# Mutating a nanobody against dihydroneopterin aldolase

The target is bacterial dihydroneopterin aldolase: MADSVFIEGLVVETVVGVYDWEREVTQSLVIDLEMAWDNRVPGHSDDVADALDYATVSGRVETCLKALRPKLLERGAEVLAGILQQEFGVTWLRLTIRKPGAVPGAKAVGVHIERGAR

The starting nanobody, numbered sequentially along its chain: QLQLVESGGGLVQPGGSLRLSCEASGFISKDYVDAWYRQAPGKQRELVAFIYTELNIGYADSVKGRFTISRDNAKNTVYLQMNSLRPEDTAIYYCAKIDIYALAGEDYYWGKGTPVTVSS

All structures and changes in binding here come from computation, not experiment.

## Round 1

Q: What happens when the binder takes K to R at position 30, Y to F at position 52 and A to G at position 102?

A: The design ranks better and becomes the parent, the design on which new mutations are made. Only position 52, in CDR2, steadily touches the target, and either ring rests against target A102 and P104. Losing the hydroxyl may suit this nonpolar patch, but no single mutation can be credited.

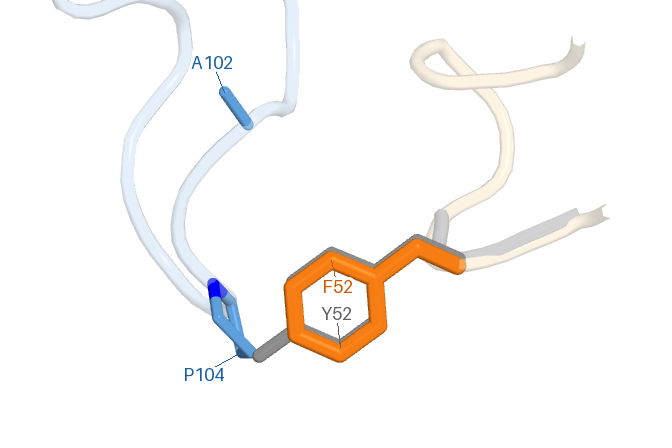
Y to F at position 52 beside target A102 and P104, with the old side chain gray, the new one orange and the target blue. Throughout, dashed lines are the polar contacts of just the one model drawn; the text counts only contacts that most of the models share.

## Round 2

Q: How do F to N at position 52 and L to V at position 55 fare?

A: The pair ranks worse, so the parent stays. Binder N52 trades the ring's packing against target A102 and P104 for a hydrogen bond to the A102 backbone, while binder V55 still meets target P100. The new bond may not repay the lost nonpolar contact.

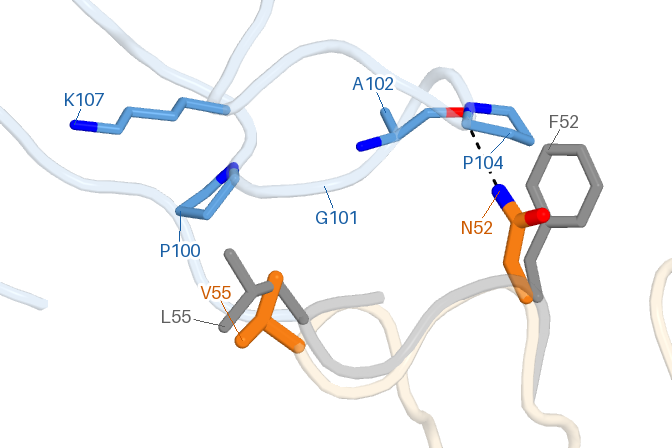
F to N at position 52 and L to V at position 55, with target P100, A102 and P104.

## Round 3

Q: What comes of G to D at position 58 and E to D at position 106?

A: This variant ranks far worse and is dropped. It has no reliable modelled placement, so only the parent offers clues. Binder G58 lies beside target V25 and T26, where a charge may fit poorly. Shortening binder E106, in CDR3, could break its hydrogen bonds to target W21 and the D20 backbone.

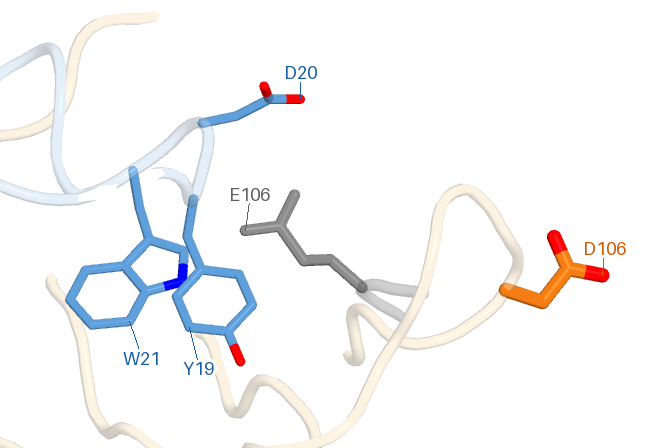
E to D at position 106, overlaid on the parent's pose, with target Y19, D20 and W21.

## Round 4

Q: What about G to A at position 58, Y to N at position 59 and D to L at position 99?

A: Together they rank better and are carried forward. The methyl of binder A58 settles against target V25, a plausible nonpolar gain, though binder position 59 loses its backbone hydrogen bond with target T26. Binder L99 makes no lasting contact.

Elsewhere, binder L55 reaches target K107 and the backbone of binder G102 bonds to target Y19, while some contacts with target W21 and A102 disappear. The benefit cannot be assigned to one mutation.

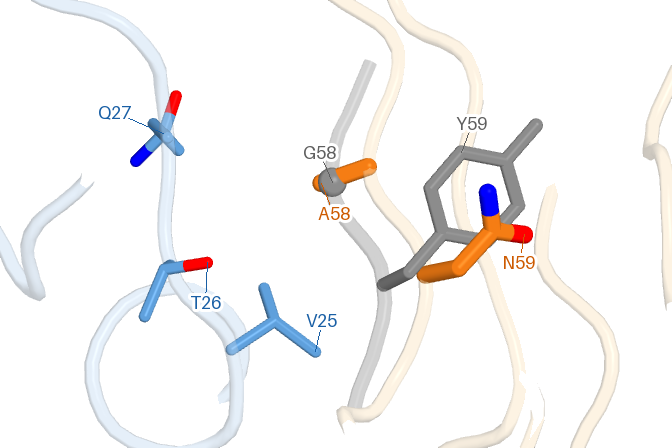
G to A at position 58 and Y to N at position 59, with target V25, T26 and Q27.

## Round 5

Q: Where do V to D at position 33 and N to R at position 59 leave the design?

A: It ranks far worse, and the parent is kept. The variant cannot be confidently placed. In the parent, V33 of CDR1 lies against target W21, whereas binder N59 only grazes target V25. Putting a carboxylate against the tryptophan ring seems the likelier cost.

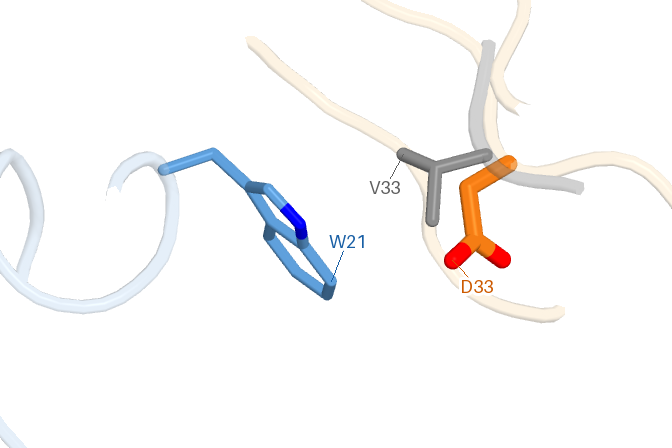
V to D at position 33, overlaid on the parent's pose, with target W21.

## Round 6

Q: What follows from F to Y at position 50 and T to Y at position 53?

A: The result ranks far worse and is discarded, with no dependable model of the complex. Binder F50 sits among target W21, V25 and Q27, perhaps leaving no room for a hydroxyl. Binder T53 hydrogen-bonds to the backbone of target G101, which a much longer tyrosine probably cannot do from the same spot.

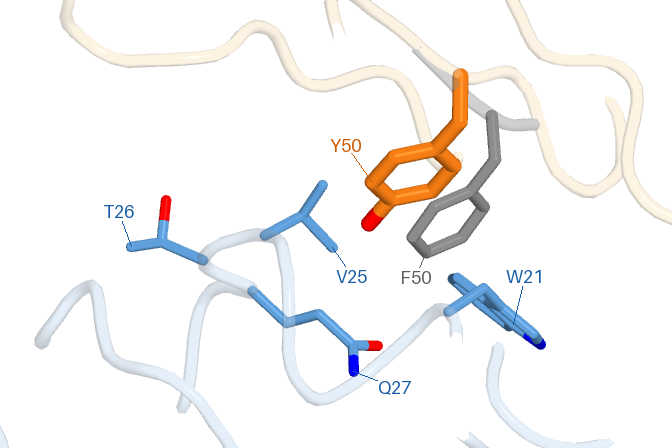
F to Y at position 50, with target W21, V25 and Q27.

## Round 7

Q: How does the parent respond to F to Y at position 52, L to H at position 55 and Y to K at position 108?

A: The variant ranks far worse and is not kept. Binder K108 gains a salt bridge with target D20, and binder Y52 preserves the ring's contacts. However, binder H55 lacks leucine's contact with target K107, and binder D31 leaves target P104. These losses may outweigh the salt bridge, but hardly explain so large a drop.

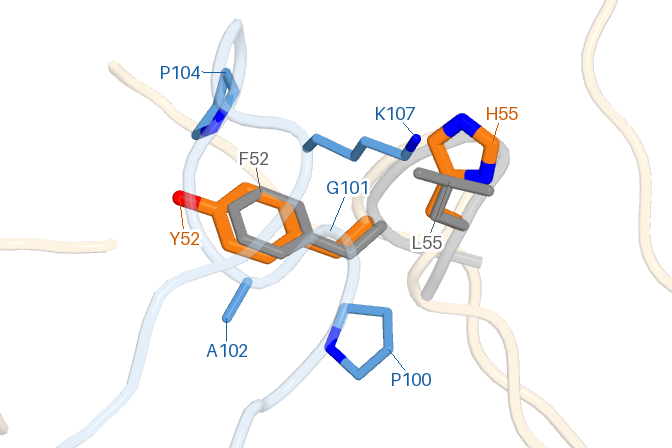
F to Y at position 52 and L to H at position 55, with target P100, A102, P104 and K107.

## Round 8

Q: What is the effect of I to Y at position 98 and E to H at position 106?

A: They rank worse, leaving the parent in place. Both new rings touch target W21, as binder I100 now does, while binder position 106 gives up target Y19. More contact with the tryptophan is evidently not enough, even with an acid removed from beside target D20.

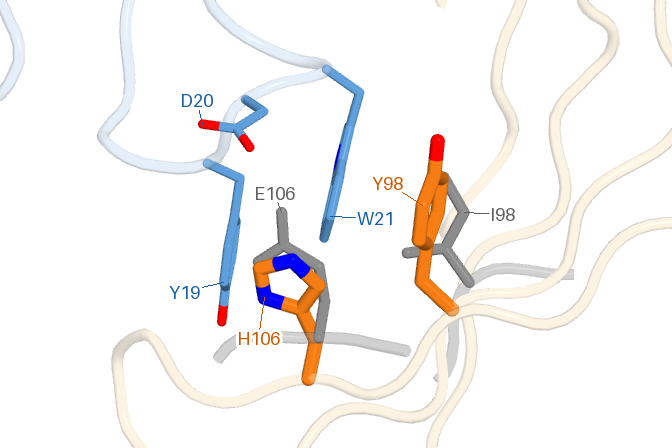
I to Y at position 98 and E to H at position 106, with target Y19, D20 and W21.

## Round 9

Q: How do A to G at position 104 and G to I at position 105 compare with the parent?

A: This design ranks better and takes over as parent. Both new residues only brush target Y19, and binder G104 also skims target V18. Nearby, binder E106 now lies against target D20 and hydrogen-bonds to its backbone. The benefit may be indirect, with the relocated glycine letting CDR3 settle differently.

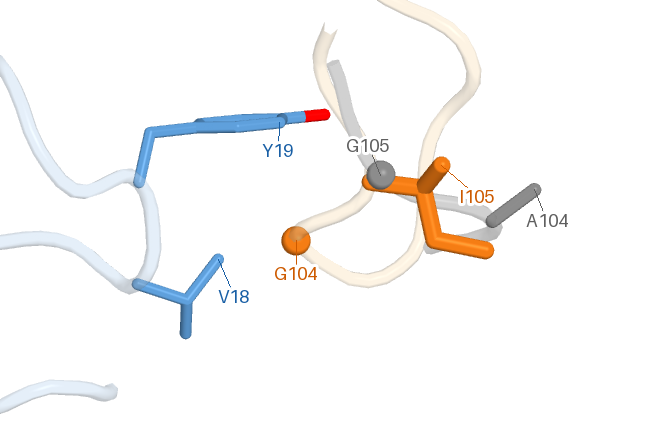
A to G at position 104 and G to I at position 105, the old binder overlaid on the new pose, with target V18 and Y19.

## Round 10

Q: What do N to T at position 56, I to F at position 105 and E to M at position 106 bring?

A: They rank far worse and are set aside. No convincing binding arrangement emerges. In the parent, N56 hydrogen-bonds to target Q27, and binder E106 to the backbone of target D20. Threonine may not reach the first partner, and methionine is a poor substitute for a hydrogen-bonding carboxylate.

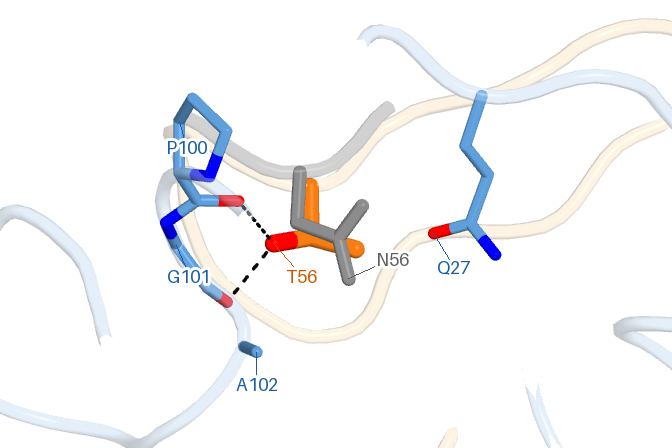
N to T at position 56, with target Q27 and G101.

## Round 11

Q: What happens with Y to F at position 32 and N to Y at position 59?

A: The design ranks about the same, and the parent is retained. Binder position 32 has no steady partner with either ring, and binder position 59 just grazes target V25 either way. Tyrosine does not restore the earlier backbone bond with target T26.

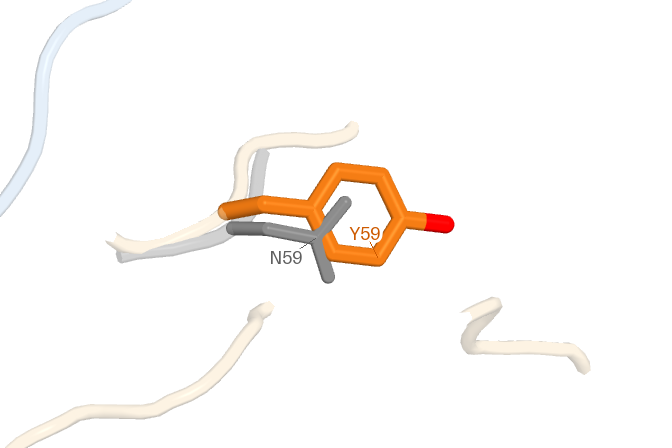
N to Y at position 59, with no target residue near enough to draw.

## Round 12

Q: How about A to G at position 58, I to P at position 100 and I to G at position 105?

A: The combination ranks worse and is dropped. Without its methyl, binder position 58 loses target V25, although binder P100 still meets target Y19. Binder T53 also slips from target P104, and binder L55 from target K107, suggesting a looser fit along CDR2.

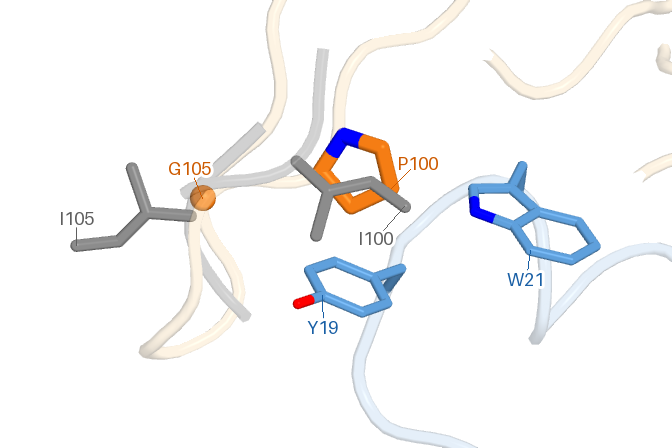
I to P at position 100 and I to G at position 105, with target Y19 and W21.

## Round 13

Q: What results from F to M at position 50, L to E at position 55 and A to D at position 58?

A: This set ranks far worse, so the parent stands. Its position on the target is uncertain. The mutations remove the ring against target W21, V25 and Q27 and put acids at two nonpolar contacts. Binder E55 could in principle pair with target K107, but that possibility does not rescue the set.

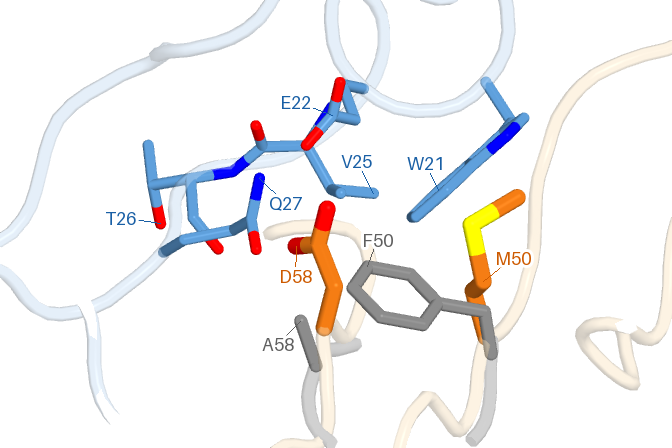
F to M at position 50 and A to D at position 58, overlaid on the parent's pose, with target W21, V25 and Q27.

## Round 14

Q: Where do F to Q at position 50, T to S at position 53 and G to V at position 104 rank?

A: They rank far worse and are not adopted. With no trustworthy complex, the cause is an inference. Glutamine replaces the binder's ring beside target W21 and V25 with a polar amide. Serine keeps a hydroxyl but lacks the methyl that may help binder T53 fit against target G101 and P104.

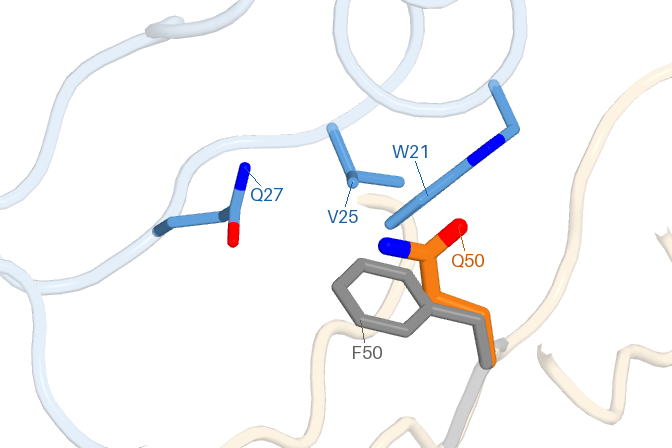
F to Q at position 50, overlaid on the parent's pose, with target W21, V25 and Q27.

## Round 15

Q: What comes of V to Q at position 33, L to V at position 103 and G to A at position 104?

A: The variant ranks far worse and is left behind, without a reliable placement. Parent residues 103 and 104 touch the target only lightly, and earlier parents accommodate A104. Suspicion therefore falls on the longer, polar binder Q33 beside target W21, though it is not tested alone.

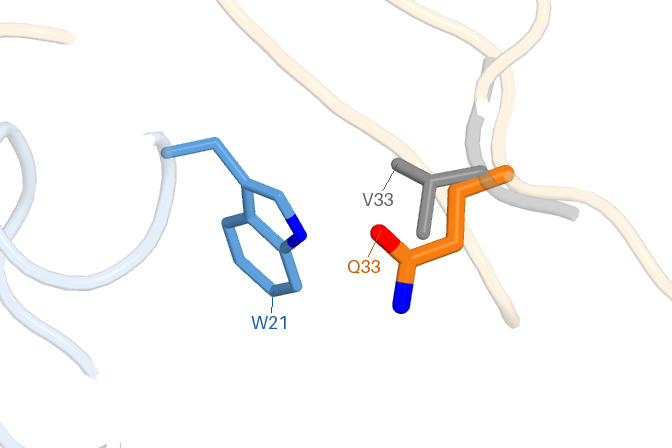
V to Q at position 33, with target W21.

## Round 16

Q: How do A to V at position 58, G to A at position 104 and Y to S at position 108 fare?

A: Ranking far worse, they leave the parent unchanged. The complex is too uncertain to read. Branched valine may crowd target V25 where alanine fits. Binder Y108 only skims target D20 and W21, but its ring could help support CDR3.

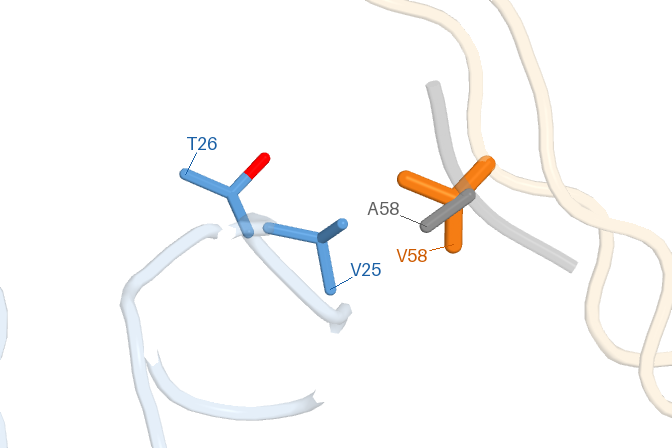
A to V at position 58, with target V25 and T26.

## Round 17

Q: What follows from D to F at position 31, N to Y at position 59 and I to T at position 100?

A: The design ranks far worse and is discarded. Binder F31 keeps the contact with target P104, which binder R30 joins. Binder T100 touches target Y19 and W21, and binder Y59 stays peripheral. The contacts do not explain the fall.

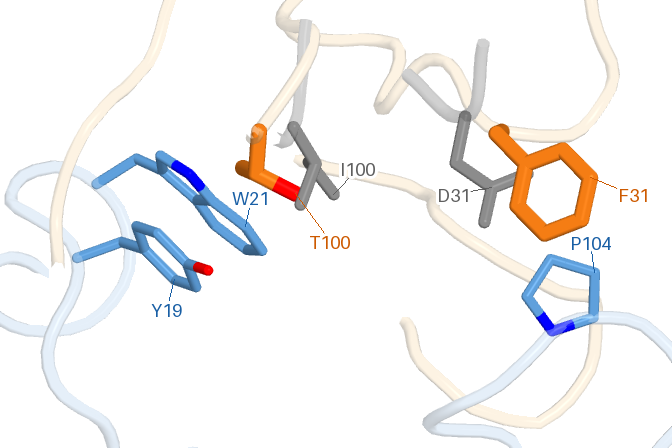
D to F at position 31 and I to T at position 100, with target Y19, W21 and P104.

## Round 18

Q: What is the effect of L to S at position 55, N to V at position 56 and G to I at position 102?

A: These rank far worse and are not carried forward. No clear docking is predicted. Serine probably falls short of target K107, and valine's side chain cannot hydrogen-bond to target Q27. Isoleucine may also distort the loop where the backbone of binder G102 bonds to target Y19.

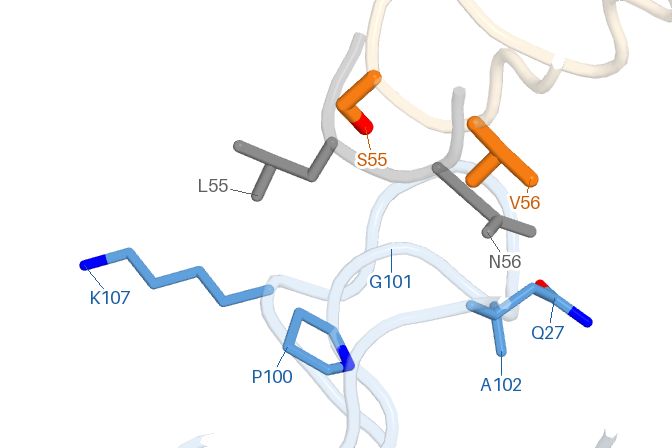
L to S at position 55 and N to V at position 56, with target Q27, G101 and K107.

## Round 19

Q: What about V to I at position 33, L to N at position 55 and Y to A at position 108?

A: The parent stays, as this variant ranks far worse. Its placement is unresolved. Even one extra carbon might crowd target W21, but the binder also loses the leucine lying along target K107 and the ring at position 108, so the cause remains open.

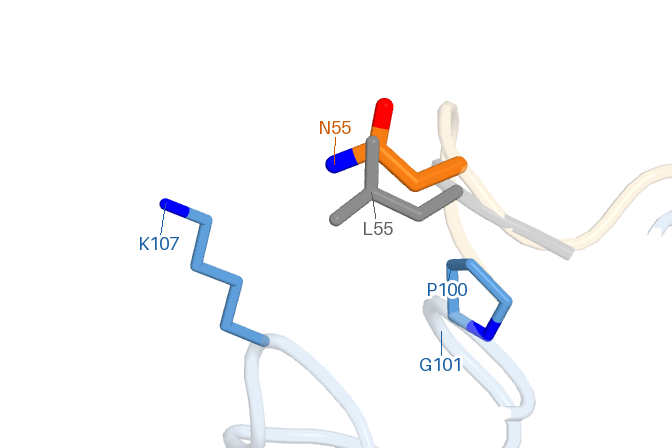
L to N at position 55, with target P100, G101 and K107.

## The resulting design

The best design comes from round 9: QLQLVESGGGLVQPGGSLRLSCEASGFISRDYVDAWYRQAPGKQRELVAFIFTELNIANADSVKGRFTISRDNAKNTVYLQMNSLRPEDTAIYYCAKILIYGLGIEDYYWGKGTPVTVSS

It combines the mutations of rounds 1, 4 and 9, giving binder R30, F52, A58, N59, L99, G102, G104 and I105. It ranks far better than the start, with moderate confidence in its predicted interface.

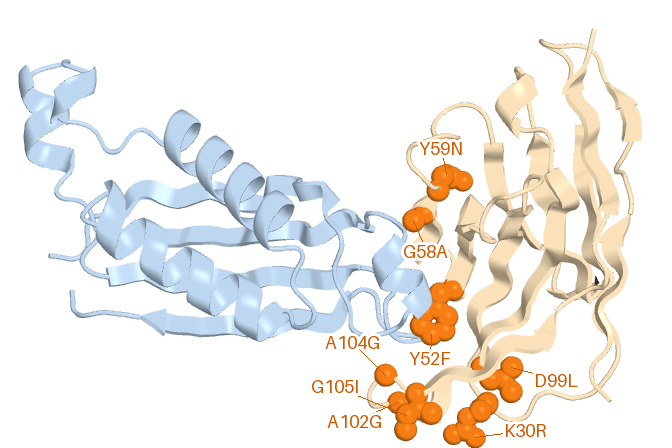
The whole final complex, with the target pale blue, the binder pale orange and side chains that differ from the start as orange spheres.

## What this target wants

The predictions favor nonpolar cover over target W21 and V25, supplied by binder V33, framework L47, F50, I98 and a small alanine at 58. On the target loop around A102 and P104, they favor a phenylalanine at binder position 52, with binder L55 reaching target K107.

Hydrogen bonds border these patches in the model: binder T53 to the target G101 backbone, binder N56 to target Q27, binder K64 to target T26, and binder E106 to the target D20 backbone. The favored CDR3 has glycines at 102 and 104 and holds I100 against target Y19.

The predictions disfavor designs that replace binder V33, F50, T53, L55, N56 or E106, or put an acidic or branched residue at 58. These mutations all come in combinations, so each warning is tentative. An added salt bridge or extra aromatic contact does not ensure better predicted binding when existing contacts are given up alongside it.